The target is a SnoaL-like domain-containing protein from Alphaproteobacteria: MTIDAKTFIDALRTLEDNSDVEPIAALFADGAEISNPLVEHGGRDGAAAFWTAYRGTFDSIHSEFRNIVEQDGVALLEWVSEGSVDGKDVRYGGVSVIESGERGITVFRTYFDPAKIGRVMSADVG

The starting binder is an antibody Fv: VH: DVQLQESGPGLVKPSQSLSLTCSVTGYSITPNASDSWIRQFPGNKLEWMGYIFGSKLKYFNPSLKSRFSITRDTSKNQFFLKLNSVTTEDTATYYCTRRNLTDKDEHFWGQGTSVTVSS VL: DIQLTQTTSSLSASLGDRVTISCRASQDVYFLLNWYQQKPDGTVKLLIYYTSNLASGVPSRFTASGSGRDYSLAISNLEQEDIATYFCQQLGRGPWTFGGGTKLEIK

Co-folded model of the target and the binder:
């Protein structure tokens, strides 16, 4: 089943708003390649583990999507995210790439400036 | 095999709190488990009450979030329901469930425990 | 909340028959729809996860399909052990909700 951008965005909002990881984790195929500048996870450990770590980084997080380009099972999503990490406001933007096959998302890559998150996270991890 | 068993009082008075325990046996790994409470009202309607996943994620049915909580004791392989300020409308059979997100083809259910809220 | 409608609340069939149970969601649930069997003694088992995938240990005479808002469960070659109530459940849009159930009786 090919996953379109709207389906992914709706599932991400459910995670961000309600902390419900099931819908977004269910969109990923077994063995999906998942990466971002701060964390790299293989699909064998599961999308649920990755997205749980994502949500757990933030006290709150909300993403808005701007440009979305979809063709032939590939989606590119430009976004801006706002929230807080350990009581400190964060705002950063980036791009995510989603590649889908017949069994769901097979590749998910995210590109953003990790300094916006890394500095806040380092101060709080001790 | 994995087995789940609900335990707790079968009768609770209105305005009191309901507490239930789910005891899990078998070789299931609890850190990757999604543990839920589901209840079935007279007339067979099922309601998902909420789940806990990992160390941080809790998601509750919005209709219950102010009254309902889940906690977990991984050392005893148990998880718990607390439902405050019960009314007769909370009379139901309560099920605990465990879903392992590594093995999506399995969803373990307890046998259910009947709870009546009555004066 | 997403309402799941199982329009048939009960049905009666003969051993060896094929029956189909329908479930319609009030909105698109993105294939995230499961089916459960509840036996008369109250025990519940997962039959189908994510539209059409057979759960562990479930006989192949159970099949399911659907997309968007419309889903169905089919049971072929009905056996006595299939006397149960069948529920659909969605997890595509929070909170998770269940259909009202379809009770299967064998005459």
């Amino acid at each position: 089943m090919t996953i379109d951008a709207k389906t992914f965005i709706d599932a991400l909002r459910t995670l961000e708003d309600n902390s419900d990881v099931e819908p977004i984790a269910a969109l990923f195929a077994d063995g999906a390649e998942i990466s971002n500048p701060l964390v790299e996870h293989g699909g064998r450990d599961g999308a649920a583990a990755f997205w749980t770590a994502y949500r757990g980084t933030f006290d709150s997080i909300h993403s808005e999507f701007r440009n979305i380009v979809e063709q032939d099972g590939v989606a590119l999503l430009e976004w801006v995210s706002e929230g807080s990490v350990d009581g400190k406001d964060v705002r950063y933007g980036g791009v995510s790439v989603i590649e889908s096959g017949e069994r769901g998302i097979t590749v998910f890559r995210t590109y953003f400036d990790p300094a916006k998150i890394g500095r806040v996270m380092s101060a709080d991890v001790g | 095999d994995v087995q789940l068993q609900e335990s707790g009082p079968g009768l609770v008075k209105p305005s009191q709190s309901l507490s239930l325990t789910c005891s899990v046996t078998g070789y299931s790994i609890t850190p990757n488990a999604s543990d839920s409470w589901i209840r079935q009202f007279p007339g067979n309607k099922l309601e998902w009450m909420g789940y806990i996943f990992g160390s941080k994620l809790k998601y509750f049915n919005p209709s219950l979030k102010s009254r309902f909580s889940i906690t977990r004791d991984t050392s005893k392989n148990q998880f718990f329901l607390k439902l405050n300020s019960v009314t007769t409308e909370d009379t139901a059979t309560y099920y605990c469930t465990r879903r392992n997100l590594t093995d999506k083809d399995e969803h373990f259910w307890g046998q259910g425990t009947s709870v009546t809220v009555s004066s | 909340d997403i309402q799941l409608t199982q329009t048939t609340s009960s049905l009666s069939a003969s051993l060896g028959d094929r029956v189909t149970i329908s479930c319609r969601a009030s909105q698109d649930v993105y294939f995230l729809l499961n089916w459960y069997q509840q036996k008369p003694d109250g025990t519940v088992k997962l039959l189908i996860y994510y539209t059409s995938n057979l759960a562990s240990g479930v006989p192949s005479r159970f099949t399911a399909s659907g997309s968007g808002r419309d889903y169905s469960l089919a049971i072929s070659n009905l056996e006595q052990e299939d006397i149960a109530t069948y529920f659909c459940q969605q997890l595509g849009r929070g909170p998770w909700t269940f259909g009202g159930g379809t009770k299967l009786e064998i005459k």

The site is largely helical, centered on the target's acidic D20 and E22 and nonpolar V21, P23 and A26, with K6, D10, D30 and A48 around them. Numbering is sequential along each chain. All structures and changes in binding here are computed, not measured. The template is the best design so far, initially the starting Fv.

## Candidate 1

Heavy-chain L57->F + light-chain F31->L + light-chain L91->D is predicted to weaken affinity sharply. In the template, heavy-chain L57 rests against target V21, T52 and R55, light-chain F31 covers target M1 and L27, and light-chain L91 grazes target E22 and P23. The variant cannot be placed reliably. An aspartate near target E22 could be repelled, but no mutation is isolated.

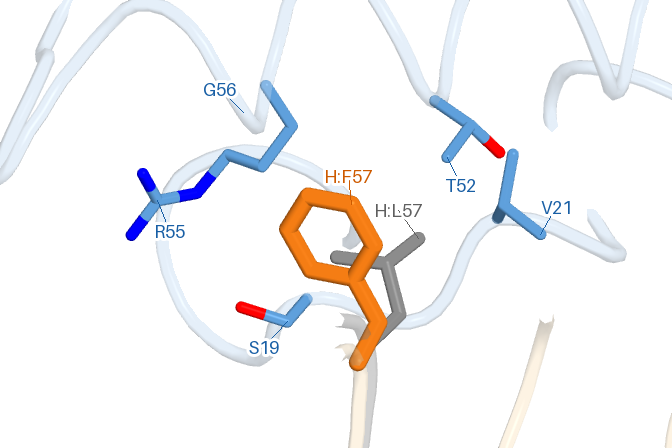
Heavy-chain L57->F laid onto the template's pose near target V21, T52 and R55, with the old side chain gray, the new one orange and target residues blue. The close-ups each come from a single predicted structure, whose polar contacts are dashed; the text counts only contacts that most of the models share.

## Candidate 2

Heavy-chain L57->D + heavy-chain R99->K + light-chain Y30->R seems to diminish predicted affinity. The replaced residues supply, respectively, packing around target V21, a salt bridge to target E22, and hydrogen bonds to target K6 and D10. The new contacts are uncertain, though aspartate beside a valine and arginine beside a lysine are both plausible liabilities. The template stays.

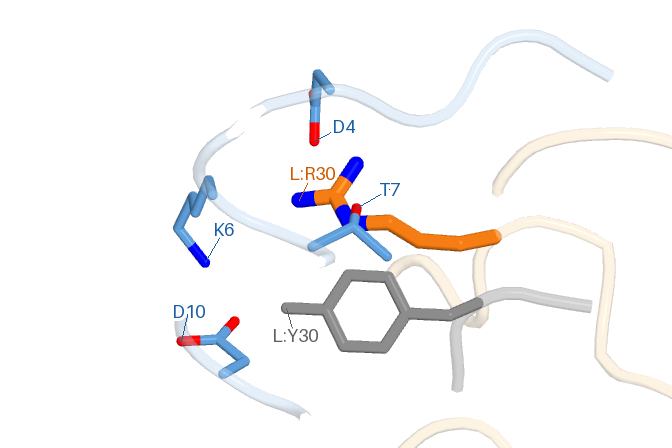
Light-chain Y30->R with target K6, T7 and D10.

## Candidate 3

Within the binder, heavy-chain S34->F + heavy-chain K58->T + heavy-chain Y59->I + light-chain F31->I greatly decreases computed affinity. Both original aromatics make contacts: heavy-chain Y59 with target N18 and D20, light-chain F31 with target M1 and L27. Heavy-chain K58 skims target N18 and S19, and heavy-chain S34 lies near target E22. Phenylalanine may be too bulky for that serine's space, but without a trustworthy pose this is a guess.

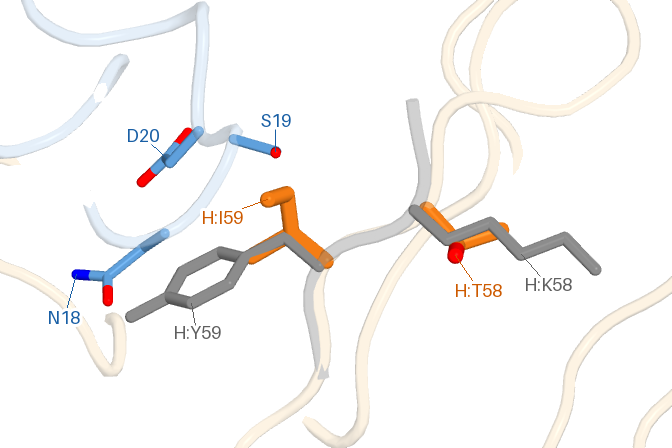
Heavy-chain Y59->I + K58->T laid onto the template's pose near target N18, S19 and D20.

## Candidate 4

Taken on its own, heavy-chain L57->Q appears to disfavor binding strongly in the prediction. Leucine's contacts with target V21, T52 and R55 give way to an unresolved interface. Glutamine is similar in size but polar, and phenylalanine and aspartate also appear in losing candidates, so this position probably prefers a medium aliphatic side chain. The starting Fv remains the template.

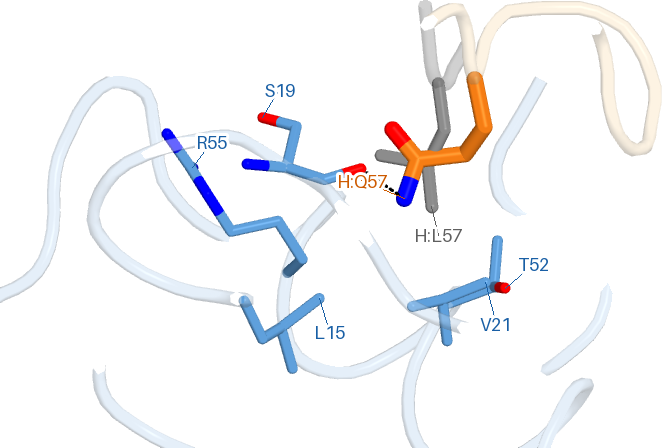
Heavy-chain L57->Q with target V21, T52 and R55.

## Candidate 5

Light-chain W96->Y is predicted to improve affinity greatly. Tryptophan leans on target E22, whereas tyrosine hydrogen-bonds to target D20 and meets P23. The likely benefit is a ring that still packs while offering a hydroxyl to a carboxylate.

Elsewhere, heavy-chain K104 gains contact with target A26 and a hydrogen bond to the target F28 backbone. Light-chain R93 moves clear of the like-charged target K6, although heavy-chain D103 approaches target D30 and light-chain L32 loses target P23. This becomes the template.

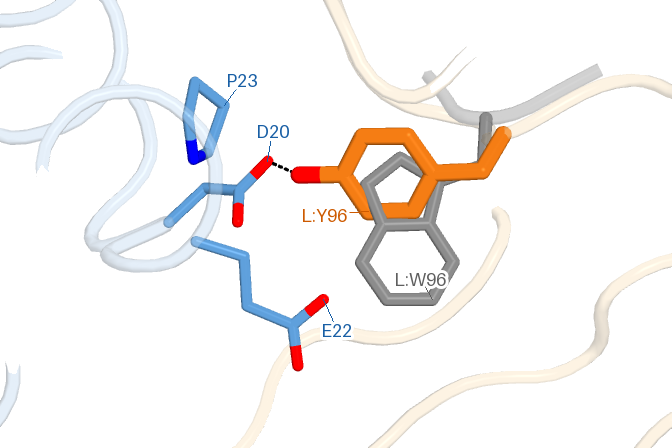
Light-chain W96->Y with target D20, E22 and P23.

## Candidate 6

Heavy-chain F53->Y + heavy-chain Y59->I + light-chain Y30->D + light-chain L91->F seems to enhance modelled affinity. Heavy-chain Y53 keeps the contact with target A48 and adds a hydrogen bond to the A49 backbone. Heavy-chain I59 stays against target D20, exchanging N18 for S19. Light-chain F91 reaches target A26, where leucine only brushed P23.

Light-chain D30 trades hydrogen bonds to target K6 and D10 for a salt bridge to K6, at the price of sitting near the acidic D10. Light-chain D28 also pairs with that lysine. Credit cannot be divided, and all four mutations enter the template.

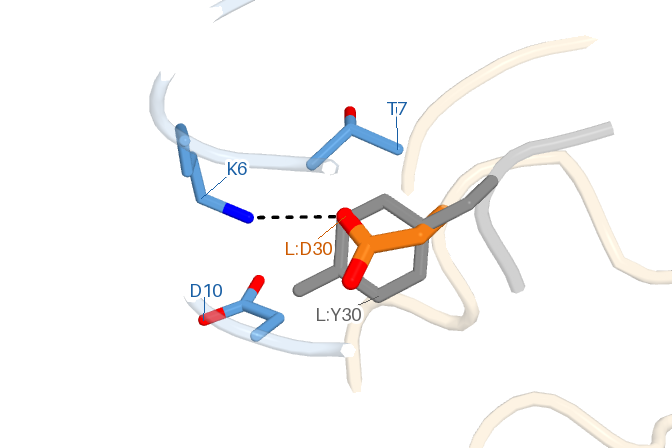
Light-chain Y30->D with target K6, T7 and D10.

## Candidate 7

The heavy-chain R99->K + light-chain F31->I + light-chain Y50->V change increases predicted affinity. Heavy-chain K99 preserves the salt bridge to target E22 and also lies against that residue. Light-chain I31 retains target M1, light-chain V50 largely releases target A26, and light-chain F91 picks up target P23. Closer packing at the center may explain the gain.

All three carry forward. The first two also appear in candidates 2 and 3, respectively, so a losing combination does not rule out its members.

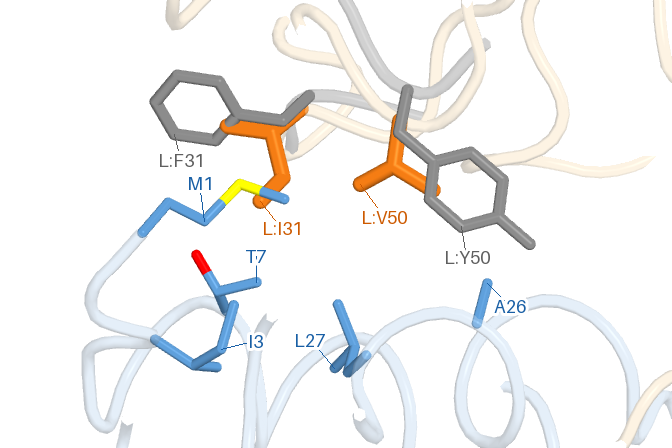
Light-chain F31->I + Y50->V with target M1, A26 and L27.

## Candidate 8

By itself, heavy-chain D103->R appears binding-neutral in the model. It removes a negative charge near target D30, but arginine hardly reaches that residue. Heavy-chain K104 also loses its salt bridge there, and heavy-chain K99 its packing against target E22. The effects may cancel, and the template is unchanged.

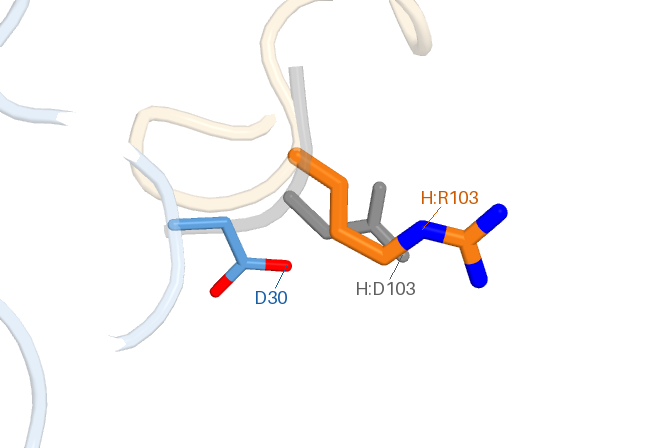
Heavy-chain D103->R with target D30.

## Candidate 9

Heavy-chain Y51->N + heavy-chain D103->E + light-chain L32->V is expected to weaken affinity. Heavy-chain Y51 lies across target D20 and E22, hydrogen-bonding to D20 and the backbone of V21 and E22. Asparagine offers only a hydrogen bond to target E22. Light-chain V32 falls short of target P23 and L27, which leucine covers, while heavy-chain E103 keeps a like charge near target D30. The shortened side chains are the likelier causes, and nothing carries forward.

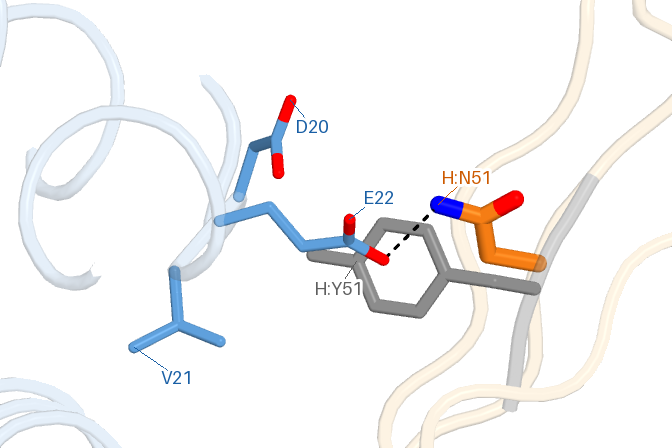
Heavy-chain Y51->N with target D20, V21 and E22.

## Candidate 10

Heavy-chain I59->L + heavy-chain L101->H + light-chain I31->E + light-chain F91->S seems to diminish computed affinity severely. In the same order, the original residues cover target S19 and D20; E22 and A48; M1; and E22, P23 and A26. No dependable pose emerges. Making three hydrophobic contact residues polar at once probably costs too much packing, and the template stands.

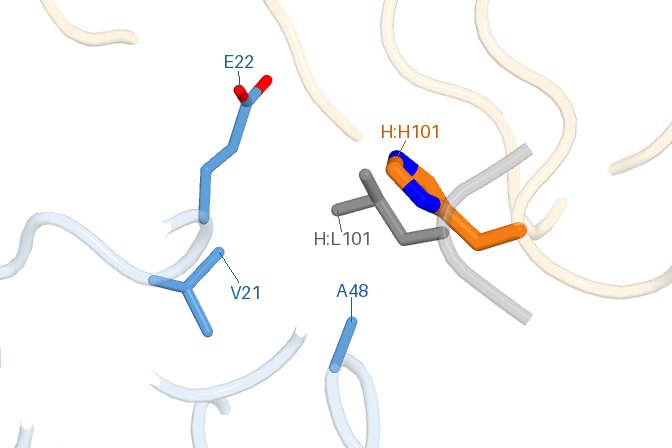
Heavy-chain L101->H laid onto the template's pose near target V21, E22 and A48.

## Candidate 11

Within the Fv, heavy-chain Y53->L + heavy-chain I59->Y + heavy-chain L101->Q + light-chain F91->E markedly decreases predicted affinity and is dropped. Its placement is uncertain, so only the old contacts offer clues. Leucine cannot reproduce heavy-chain Y53's hydrogen bond to target A49, glutamine replaces a hydrophobic partner of target A48, and light-chain E91 would put an acid beside target E22. Heavy-chain Y59 restores the starting residue beside target D20.

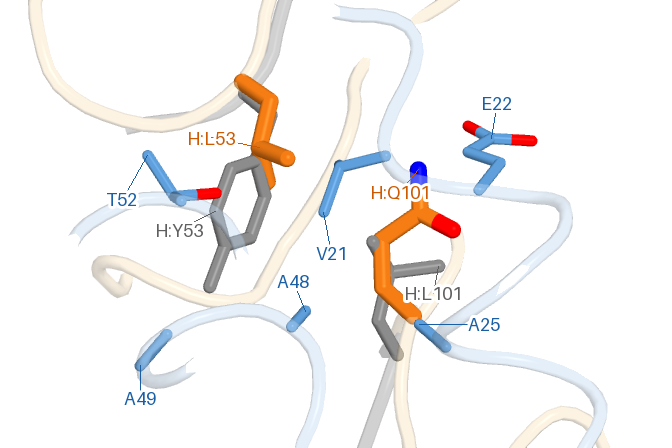
Heavy-chain Y53->L + L101->Q laid onto the template's pose near target E22, A48, A49 and T52.

## Candidate 12

Taken alone, light-chain Y96->H appears neutral for predicted binding. Histidine keeps the hydrogen bond to target D20 and the contact with E22, though heavy-chain Y53 slips off target T52. This suggests the position rewards a ring that can bond to target D20, which the original tryptophan does not do. The template keeps tyrosine.

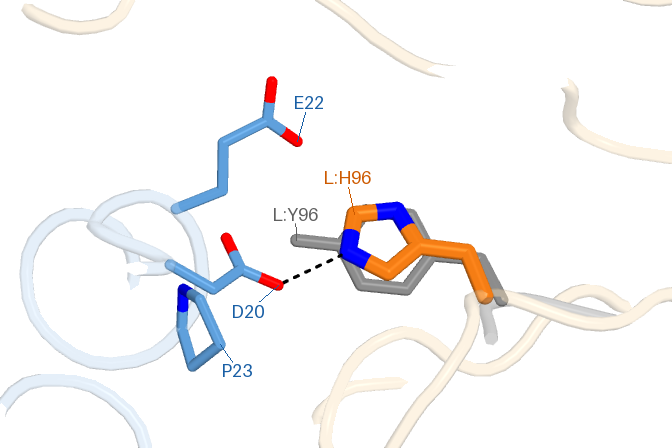
Light-chain Y96->H with target D20, E22 and P23.

## Candidate 13

Heavy-chain N32->D + heavy-chain T102->L + heavy-chain D103->M + light-chain Y49->F is predicted to leave affinity about as is. Hydrogen bonds from heavy-chain N32 to the target D45 backbone and from light-chain Y49 to target R103 disappear, as does some packing around target E22. Heavy-chain 102 stays peripheral, while heavy-chain M103 removes the like charge near target D30. The contacts do not clearly explain why the losses cost so little. The template stays.

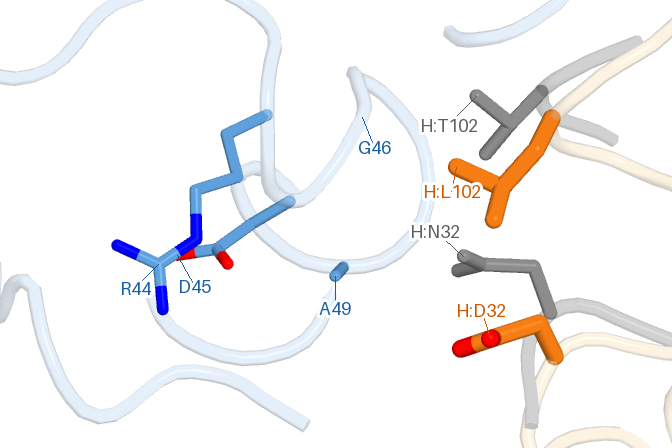
Heavy-chain T102->L + N32->D with target R44, D45 and G46.

## Candidate 14

Heavy-chain Y53->G + light-chain L32->V + light-chain R93->W seems to lower modelled affinity. Glycine abandons target A48, A49 and T52, and valine again loosens contact with target P23 and L27. Tryptophan rests against target D10 and avoids arginine's repulsion from target K6, but sacrifices the salt bridge to D10. Any of these losses could contribute, and none of the mutations is kept.

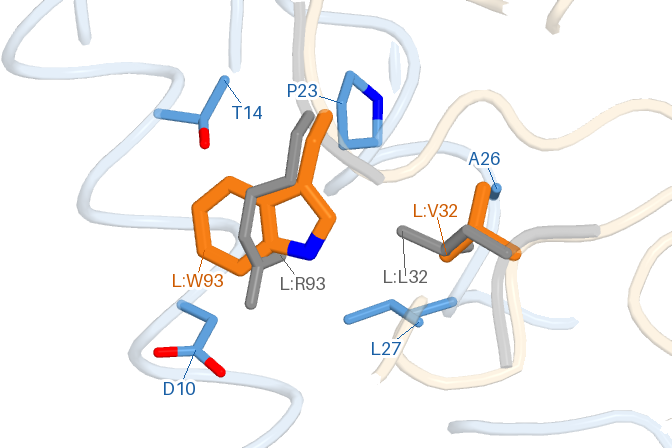
Light-chain L32->V + R93->W with target D10, P23 and L27.

## The resulting design

Candidate 7 is the best overall, predicted to bind far better than the start, with a confidently modelled interface. It carries heavy-chain F53->Y + Y59->I + R99->K and light-chain Y30->D + F31->I + Y50->V + L91->F + W96->Y.

Its sequence: VH: DVQLQESGPGLVKPSQSLSLTCSVTGYSITPNASDSWIRQFPGNKLEWMGYIYGSKLKIFNPSLKSRFSITRDTSKNQFFLKLNSVTTEDTATYYCTRKNLTDKDEHFWGQGTSVTVSS VL: DIQLTQTTSSLSASLGDRVTISCRASQDVDILLNWYQQKPDGTVKLLIYVTSNLASGVPSRFTASGSGRDYSLAISNLEQEDIATYFCQQFGRGPYTFGGGTKLEIK

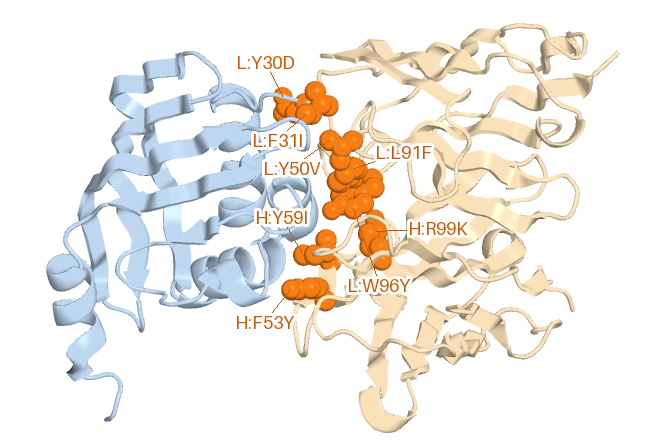
The final complex, with the target pale blue, the binder pale orange and side chains that differ from the start as orange spheres.

## What this target wants

The predictions favor hydrogen-bonding rings and a positive charge around target D20 and E22: tyrosine at heavy-chain 51, tyrosine or histidine at light-chain 96, and lysine at heavy-chain 99. Around that center they favor hydrophobic packing from heavy-chain L57, I59 and L101 and light-chain I31, L32 and F91. At the edges, heavy-chain Y53 bonds to the target backbone, light-chain D28 and D30 pair with target K6, and heavy-chain K104 pairs with target D30. The preferences at heavy-chain 57 and light-chain 96 have single-mutation support, while the rest are inferred from combinations and contacts.

The predictions argue against polar replacements at the hydrophobic positions, especially heavy-chain 57 and light-chain 91, and against shrinking heavy-chain Y51, heavy-chain Y53 or light-chain L32.